Researcher: The target is a bacterial DUF86 domain-containing protein, or possibly one domain of it.

Target sequence: MPRDYRVFIDDILDAITQISEYTSGYDIYAFAKDRKTMDAVIRNLEIIGEAAKHLPEEIRNLSPHIEWHKIVGLRNILIHEYFGINVEIIWDVIVNKLEPLKVACLTIMGQLNK

Starting binder sequence: PPLPPSAVANVALKALLYGDPTDDEMDRVIEAAKRGEPVDFSFLSPEHREKAQALYARLRREAQ

This is the structural model for those sequences.
């Protein structure tokens, strides 16, 4: 049976929501000082990458502007080392990469529900 | 001198997120960083290359 990739898109959306909630009202300086929040964010980025890995290429191609290989590659790096990751790199992902991914996932989900 | 896994991971993240390295380029980045050797960031744009080089220089100093 083909996997139900709607579940994986939901996992990505849920993880983005969690990161947004954890970092609500933060700037980079507050984030850099909050180890517990950074660890929680990293765990959710791993979830995003794992879920994205399970999406078939034809689903990924519905939003080809999203660099899916980088999302999966991010998870592959993070699972081997989470302690000592440069906060500025993670912050850039939070600020610049998550919203386009969320929009893409919502668009894909809208197409699948037709 | 060899860099710790976190420093190697940070260099790998810079290469991945801000460039479009081939598998060979990524392997060379990771292996050079593991050995504390100069890393070839030529696949990055000039802006991102400068930032990656600065990060790597700092990580090498911290490893000493």
């Amino acid at each position: 049976m083909p996997r139900d990739y709607r579940v994986f898109i939901d996992d990505i959306l849920d993880a983005i929501t969690q990161i947004s909630e954890y970092t609500s009202g933060y700037d980079i300086y507050a984030f850099a000082k909050d180890r517990k929040t950074m660890d929680a964010v990293i765990r959710n980025l791993e979830i995003i990458g794992e879920a994205a890995k399970h999406l078939p290429e034809e689903i990924r191609n519905l939003s080809p502007h999203i660099e899916w290989h980088k999302i999966v590659g991010l998870r592959n790096i993070l699972i081997h080392e989470y302690f000592g990751i440069n906060v500025e790199i993670i912050w850039d992902v939070i600020v610049n990469k998550l919203e386009p991914l969320k929009v893409a996932c919502l668009t894909i989900m809208g197409q699948l529900n037709k | 001198p060899p860099l710790p896994p976190s420093a190697v991971a940070n260099v790998a993240l810079k290469a991945l997120l801000y460039g479009d390295p081939t598998d060979d380029e990524m392997d060379r980045v990771i292996e050079a960083a593991k050995r504390g050797e100069p890393v070839d960031f030529s696949f990055l744009s000039p802006e991102h290359r400068e930032k990656a080089q600065a990060l790597y220089a700092r990580l090498r100093r911290e490893a000493q």

Modeller: All structures and binding effects discussed here are computed predictions, and none has been measured.

Researcher: Is the binder variant Asn10→Met/Leu17→Tyr an improvement over the starting sequence?

Modeller: No, it's predicted to be a large step backward, with no reliable bound structure. The binder's Asn10 hydrogen-bonds to the backbone of target Gly84 and Asn86, which methionine's side chain cannot mimic. Leu17 only grazes target Lys70, Ile89 and Val93, and tyrosine needs more room. Either mutation could be responsible.

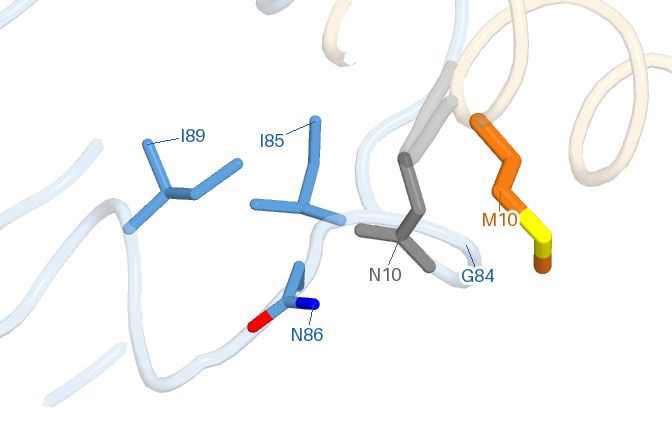
Asn10→Met beside target Gly84, Ile85, Asn86 and Ile89, with the old side chain gray, the new one orange and target residues blue. Throughout, dashed lines are the polar contacts of just the one model drawn; some don't hold up in repeat predictions, and the text doesn't count them.

Researcher: I'm thinking about Ala12→Asn/Leu55→Arg for the binder. Worth it?

Modeller: Probably not; binding is predicted to fall sharply, and the model cannot place the binder with confidence. Ala12, in the binder's first helix, rests against target Ile77, a nonpolar partner that offers an amide no hydrogen bonds. Leu55, in the third helix, just brushes target Asn86. I suspect the asparagine, but the arginine isn't cleared.

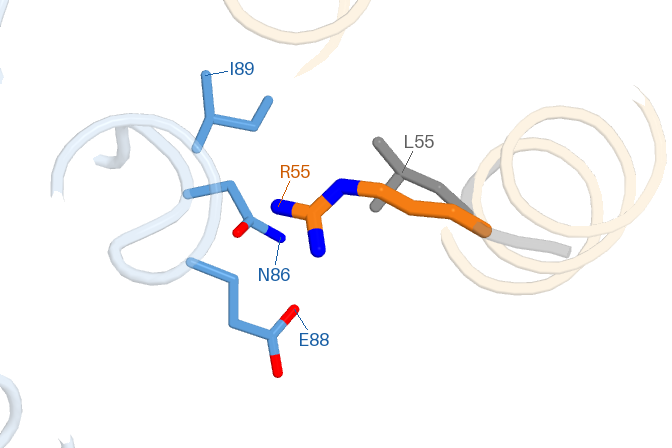
Leu55→Arg overlaid on the parent pose, near target Asn86, Glu88 and Ile89.

Researcher: Could you check whether Ala12→Lys/Leu16→Ala/Arg58→Lys gives the target a stronger partner?

Modeller: A much weaker one is predicted, with no convincing pose. The binder's Leu16 covers target Lys70, Gly73, Leu74 and Ile77, and alanine is too short to do the same. Lysine at 12 would also bring a charge up to Ile77. Arg58→Lys looks milder, since it keeps the charge at a position that scarcely reaches target Asn86.

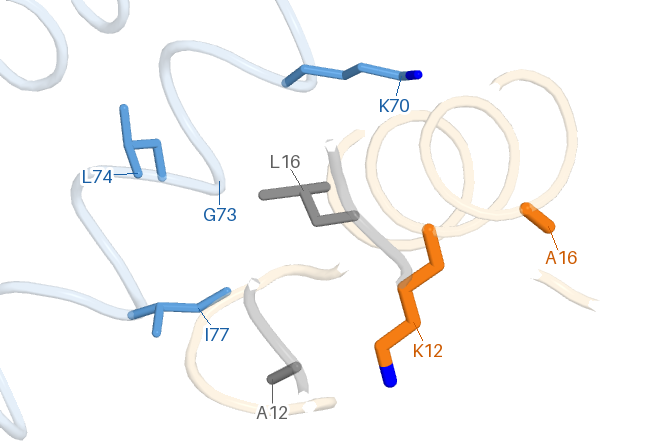
Leu16→Ala and Ala12→Lys overlaid on the parent pose, with target Lys70, Gly73, Leu74 and Ile77.

Researcher: Does Pro5→Arg/Asn10→His/Gly19→Gln impair binding?

Modeller: Yes, severely, according to the prediction, and no dependable complex emerges. Histidine can hydrogen-bond, but its ring may not match the geometry of the binder's Asn10 against the target loop. Gly19 sits in a binder loop and bonds through its backbone to target Lys70, perhaps in a shape glutamine adopts less easily. Pro5 has only a faint contact with target Glu81.

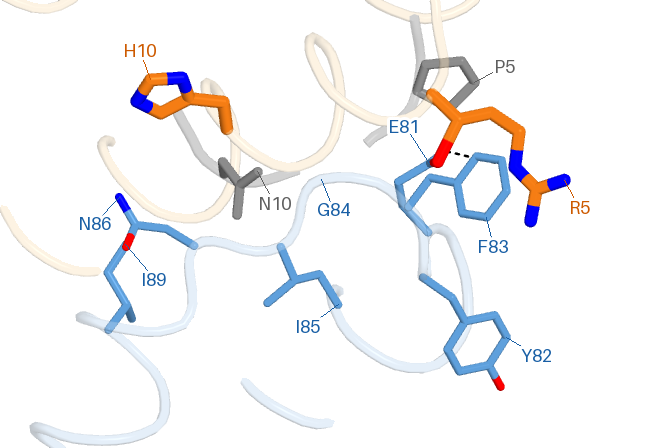
Asn10→His and Pro5→Arg along the target stretch from Glu81 to Asn86, with Ile89.

Researcher: Does Ala9→Arg/Ala12→Thr/Leu55→Phe improve on the parent sequence?

Modeller: No, it's predicted to be on par, so the parent sequence stays. The binder's Ala9 lies against target Glu81; arginine keeps that contact, reaches Ile77 and hydrogen-bonds to the backbone of Glu81 and Phe83. Thr12 still meets target Ile77, and Phe55 settles against target Asn86. However, binder Ser6 loses Glu81, and binder Leu16 loses Leu74 and Ile77. The gains and losses may cancel.

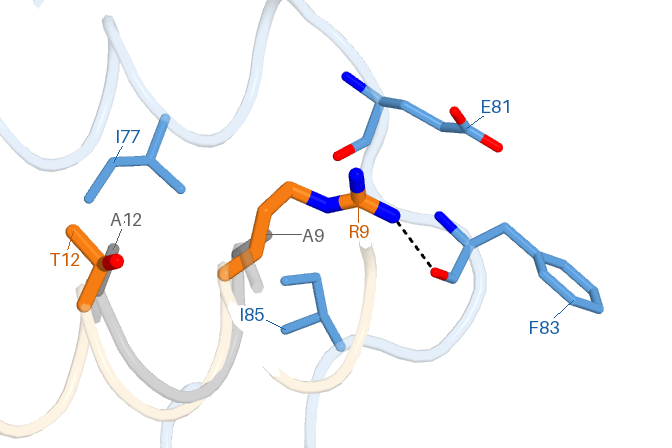
Ala9→Arg and Ala12→Thr with target Ile77, Glu81, Phe83 and Ile85.

Researcher: Would Arg49→Glu/Leu55→Met be worth making?

Modeller: Probably, yes. A gain in binding is predicted, and this becomes the parent sequence. Both positions are in the binder's third helix. Residue 49 has no lasting target contact before or after, and methionine skims target Asn86 just as leucine does. The contacts don't explain the gain or show which mutation supplies it.

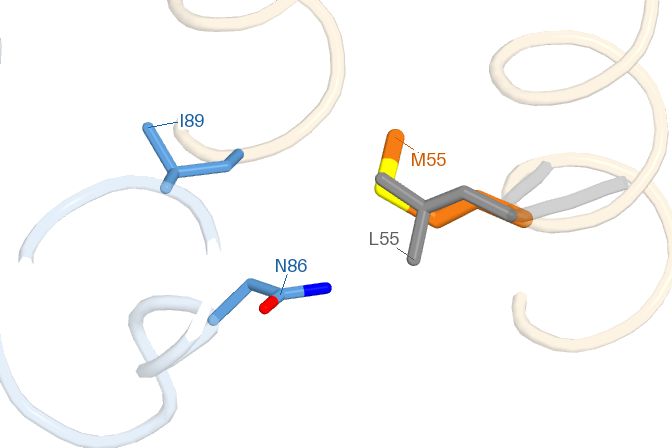
Leu55→Met near target Asn86 and Ile89.

Researcher: Does Tyr18→Phe/Met55→Gln give the target a stronger partner than that parent sequence?

Modeller: No, a far weaker one is expected, and its placement is uncertain. The binder's Tyr18 lies against target Asp92 and hydrogen-bonds to it. Phenylalanine keeps the ring but lacks the hydroxyl that suits a carboxylate, a plausible cause. Glutamine also makes binder position 55 more polar, which could matter despite its slight contact with target Asn86.

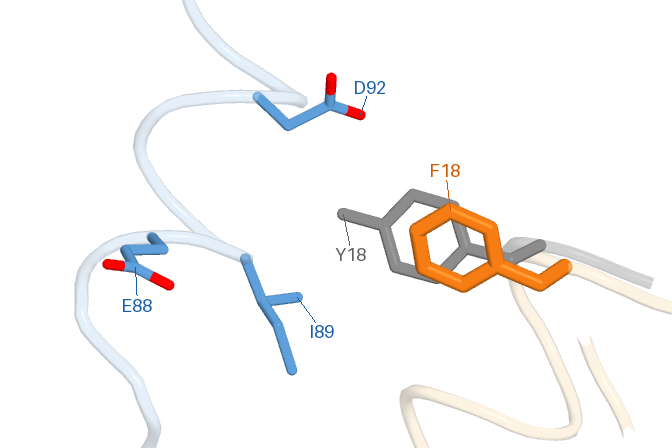
Tyr18→Phe with target Glu88, Ile89 and Asp92.

Researcher: Is binding impaired by Lys14→Tyr/Leu16→Ala/Met55→Phe?

Modeller: Yes, predicted binding is badly impaired, with no trustworthy pose. The binder's Lys14 leans on target Ile89, where a rigid ring may fit less easily than a flexible chain. Phe55 has already appeared in a tolerated variant. Leu16→Ala again removes the side chain covering target Leu74 and Ile77, so it is my main suspect.

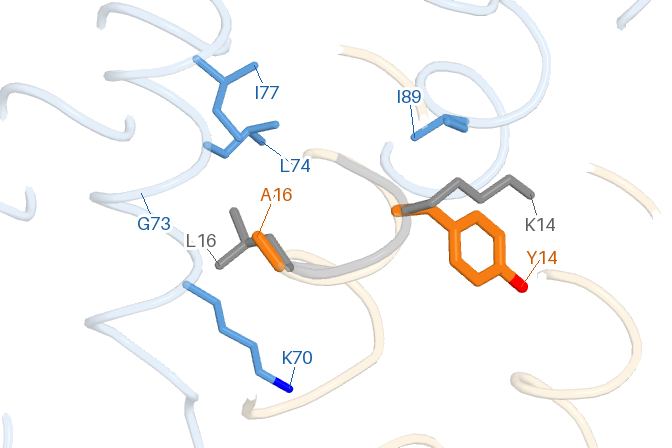
Leu16→Ala and Lys14→Tyr with target Lys70, Gly73, Leu74, Ile77 and Ile89.

Researcher: Is Ser6→His/Leu17→Val/Ala52→Gly an improvement over the parent sequence?

Modeller: Yes, an improvement is predicted, and all these mutations carry forward. The binder's Val17 sits against target Ile89 and Val93, which leucine only grazed. Binder Leu13 also gains target Leu78, and binder Tyr18 gains Ile89, so the shorter side chain may let the helix seat more snugly. His6 meets target Gly84 as serine did, and position 52 has no steady target contact. No single mutation can take the credit.

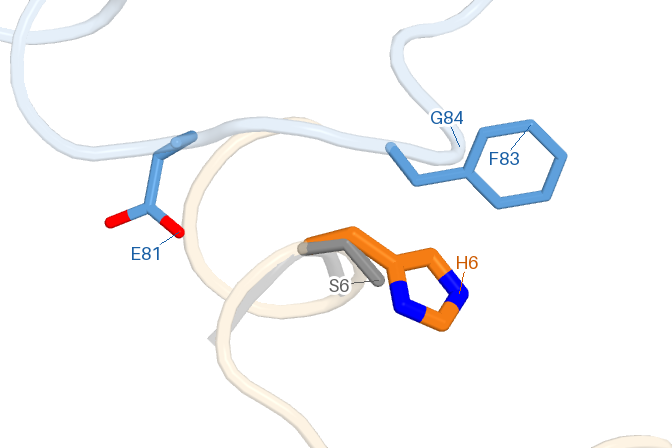
Ser6→His beside target Glu81, Phe83 and Gly84.

Researcher: I'm considering Leu13→Tyr/Tyr18→Met. Worth it?

Modeller: Probably not; a steep drop in binding is predicted, and the model finds no secure way to dock it. The binder's Leu13 nestles among target Ile77, Leu78, Ile85 and Ile89, an aliphatic patch where tyrosine may be too bulky and polar. Methionine at 18 could still cover target Ile89, but cannot replace tyrosine's hydrogen bond to Asp92.

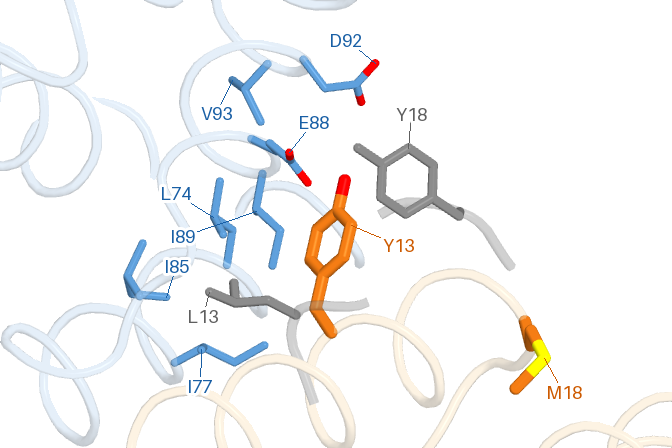
Leu13→Tyr and Tyr18→Met with target residues including Ile77, Ile85, Ile89 and Asp92.

Researcher: Could you check whether Leu13→Trp/Leu16→Gln makes a stronger partner?

Modeller: It's predicted to be much weaker, without a credible bound arrangement. Both binder leucines lie on the target's hydrophobic surface and share Ile77. Tryptophan is largely nonpolar but may overfill the space at 13, while glutamine at 16 would put an amide against target Leu74 and Ile77. Shape and polarity could both be at fault.

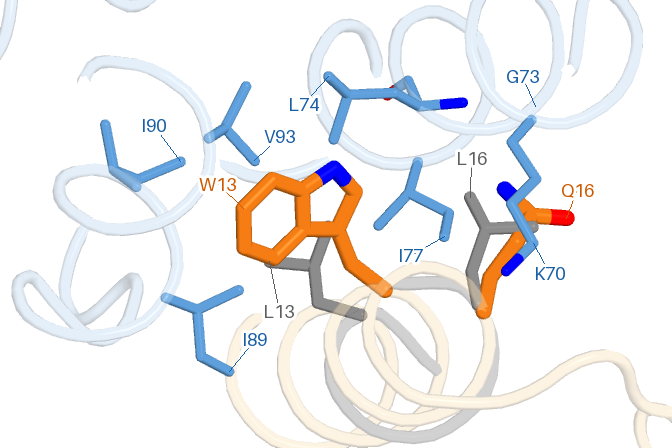
Leu13→Trp and Leu16→Gln overlaid on the parent pose, with target residues including Lys70, Leu74, Ile77 and Ile89.

Researcher: Does Pro5→Lys/Val17→Tyr impair binding?

Modeller: Yes, a large loss is predicted. The binder's Lys5 meets target Glu81 more fully than proline does. Tyr17 keeps valine's contacts with target Ile89 and Val93, reaches Lys97, and hydrogen-bonds to Asp92 and, through backbone, Lys70. But binder Tyr18 loses its own bond to Asp92, His6 leaves target Gly84, and Leu13 leaves target Leu78. The larger ring may shift the helix, trading established contacts for less useful ones.

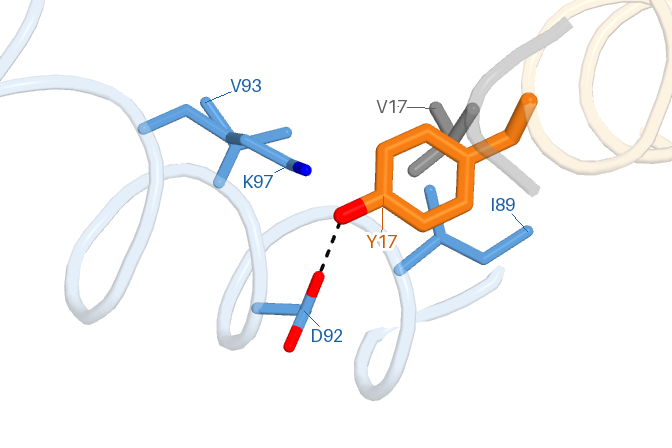
Val17→Tyr with target Ile89, Asp92, Val93 and Lys97.

Researcher: Is His6→Ser/Met55→Leu better than the parent sequence?

Modeller: No, restoring these starting residues is a big step backward in the prediction. The binder's Ser6 keeps histidine's contact with target Gly84 and adds Glu81, while Leu55 brushes target Asn86 and Ile89 much like methionine. The contacts don't account for the drop, but at least one of His6 and Met55 appears to matter.

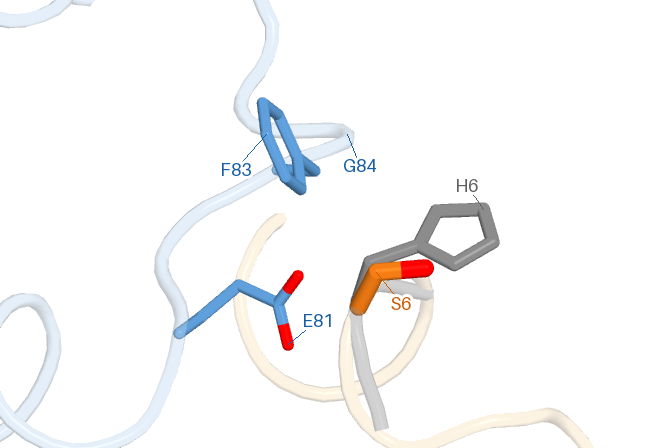
His6→Ser beside target Glu81, Phe83 and Gly84.

Researcher: What about Tyr18→Asn/Asp20→Glu? Worth it?

Modeller: Probably not; binding is expected to fall a long way, and the pose is unresolved. Asparagine is probably too short to copy the binder's Tyr18, which spans target Ile89 and Asp92. Asp20, in the binder loop, hydrogen-bonds to target His69; glutamate keeps the charge, but its extra length could misplace the carboxylate.

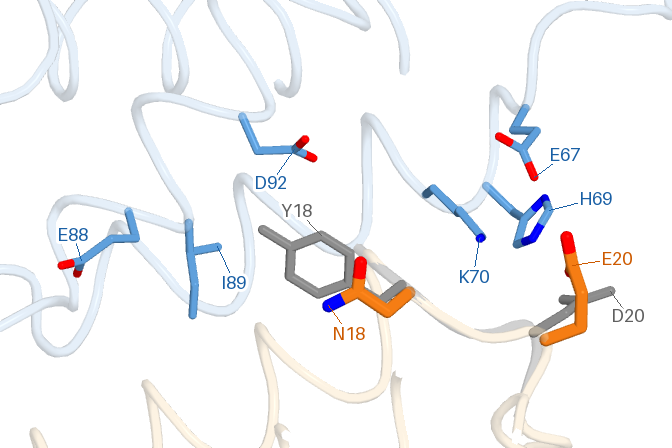
Asp20→Glu and Tyr18→Asn with target residues including His69, Lys70, Ile89 and Asp92.

Researcher: Would Pro5→His/Leu13→Glu/Asp20→Thr give the target a stronger partner?

Modeller: No, a far weaker one by prediction, with no well-defined complex. Replacing the binder's Leu13 with glutamate would bury a charge among target Ile77, Leu78, Ile85 and Ile89, which is usually costly. Threonine at 20 also removes the carboxylate from the residue bonded to target His69. Pro5, at the fringe by target Glu81, seems a less likely cause.

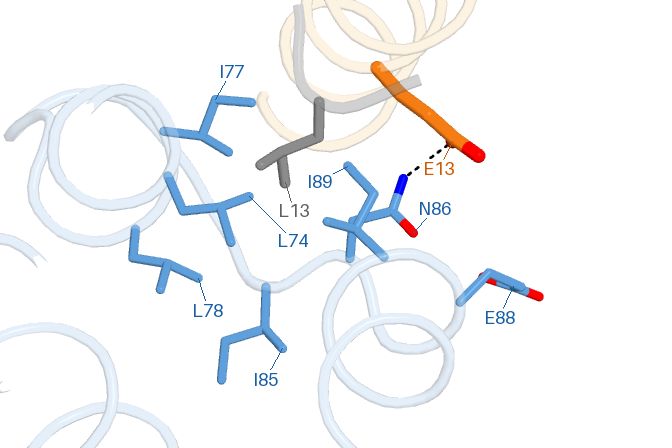
Leu13→Glu among target residues including Ile77, Leu78, Ile85 and Ile89.

Researcher: Does Ala9→Leu/Leu16→Ala/Tyr18→Phe harm binding?

Modeller: Yes, heavily in the model, which cannot settle on a pose. The binder gives up both Leu16's cover over target Leu74 and Ile77 and Tyr18's hydroxyl near target Asp92. Both mutations have appeared in other poorly predicted variants. Leucine at 9 adds nonpolar bulk by target Glu81, but its own effect can't be separated.

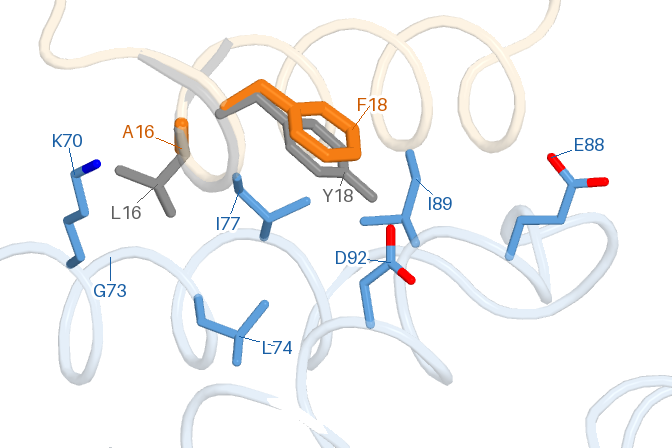
Leu16→Ala and Tyr18→Phe overlaid on the parent pose, with target residues including Leu74, Ile77, Ile89 and Asp92.

Researcher: Is the His48→Gln/Leu59→His variant an improvement?

Modeller: Yes, it's predicted to bind better and becomes the parent sequence. Both positions lie in the binder's third helix, and neither keeps a steady contact with the target before or after mutation. An effect on the binder's own fold is possible, but the contacts offer no explanation.

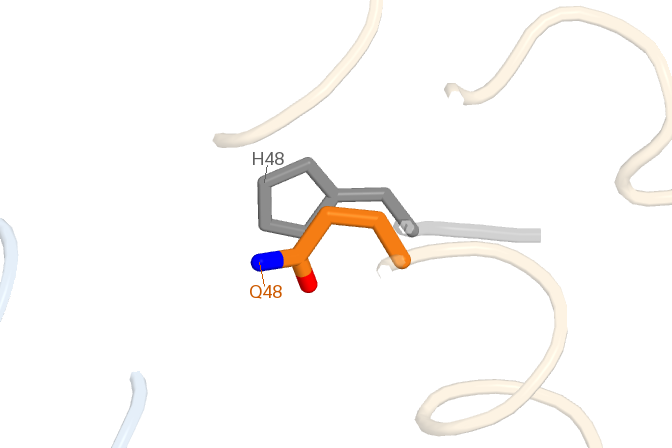
His48→Gln, with no target residue close enough to be drawn.

Researcher: On that parent sequence, is His6→Ser/Val17→Leu/Met55→Leu worth it?

Modeller: Probably not; binding is predicted to fall, though the binder still docks. Leu17 loosely touches target Lys70, Leu74, Ile89 and Val93, whereas valine sits firmly on Ile89 and Val93. The binder's Ser6 again adds target Glu81, and position 55 stays marginal. The looser fit at 17 may contribute, but the other two mutations lowered predicted binding without it in an earlier parent sequence.

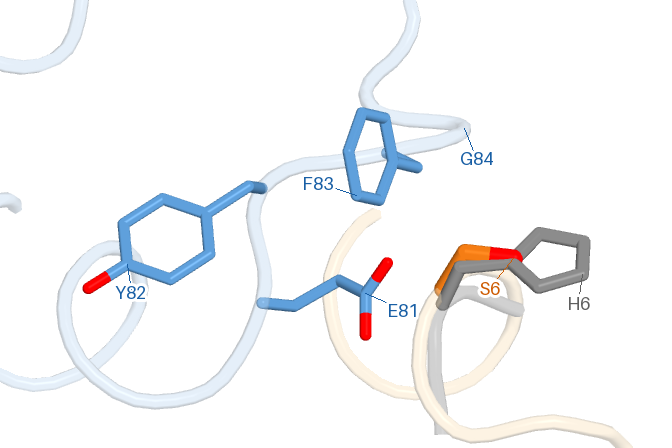
His6→Ser beside target Glu81, Tyr82, Phe83 and Gly84.

Researcher: Could you check whether Asn10→Leu/Leu13→Val gives the target a stronger partner?

Modeller: A much weaker one is predicted, with no reliable binding mode. Leucine is close in size to the binder's Asn10, but its side chain cannot hydrogen-bond to the backbone of target Gly84 and Asn86. Valine at 13 stays hydrophobic, yet may be too short to fill the space among target Ile77, Leu78, Ile85 and Ile89.

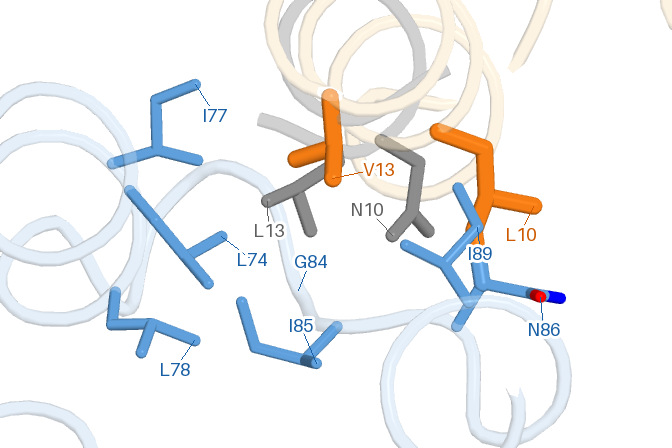
Leu13→Val and Asn10→Leu with target residues including Ile77, Leu78, Gly84, Asn86 and Ile89.

Researcher: Which design comes out best overall?

Modeller: The one carrying Ser6→His/Leu17→Val/His48→Gln/Arg49→Glu/Ala52→Gly/Leu55→Met/Leu59→His. It is predicted to bind far better than the start, with a confidently modelled interface.

Final binder sequence: PPLPPHAVANVALKALVYGDPTDDEMDRVIEAAKRGEPVDFSFLSPEQEEKGQAMYARHRREAQ

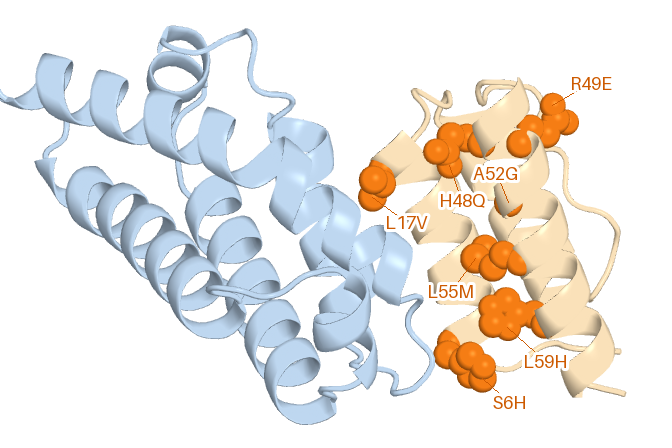
The whole final complex, with the target pale blue, the binder pale orange and side chains that differ from the start as orange spheres.

Researcher: So what does this target want from a binder?

Modeller: The predictions favor a helix that fits closely against the target's hydrophobic surface, though mutations always came in groups, so preferences at single positions are inferences. On the binder, that means leucine at 13 against target Ile77, Leu78, Ile85 and Ile89, and leucine at 16 over target Leu74 and Ile77. Compact residues flank them: alanine at 12, where threonine seems tolerable, and valine at 17 against target Ile89 and Val93.

Polar contacts frame that patch. The binder's Asn10 bonds to the backbone of target Gly84 and Asn86, Tyr18 bonds to target Asp92, and the backbones of Leu16 and Gly19 bond to target Lys70. The predictions also favor keeping His6 and Met55 together, along with the other third-helix mutations, for reasons the contacts don't reveal.

They disfavor variants that replace Asn10 or Tyr18, resize or add polarity to Leu13 or Leu16, put asparagine or lysine at 12, or place tyrosine at 17. Added contacts do not reliably improve predicted binding when existing ones are lost in exchange.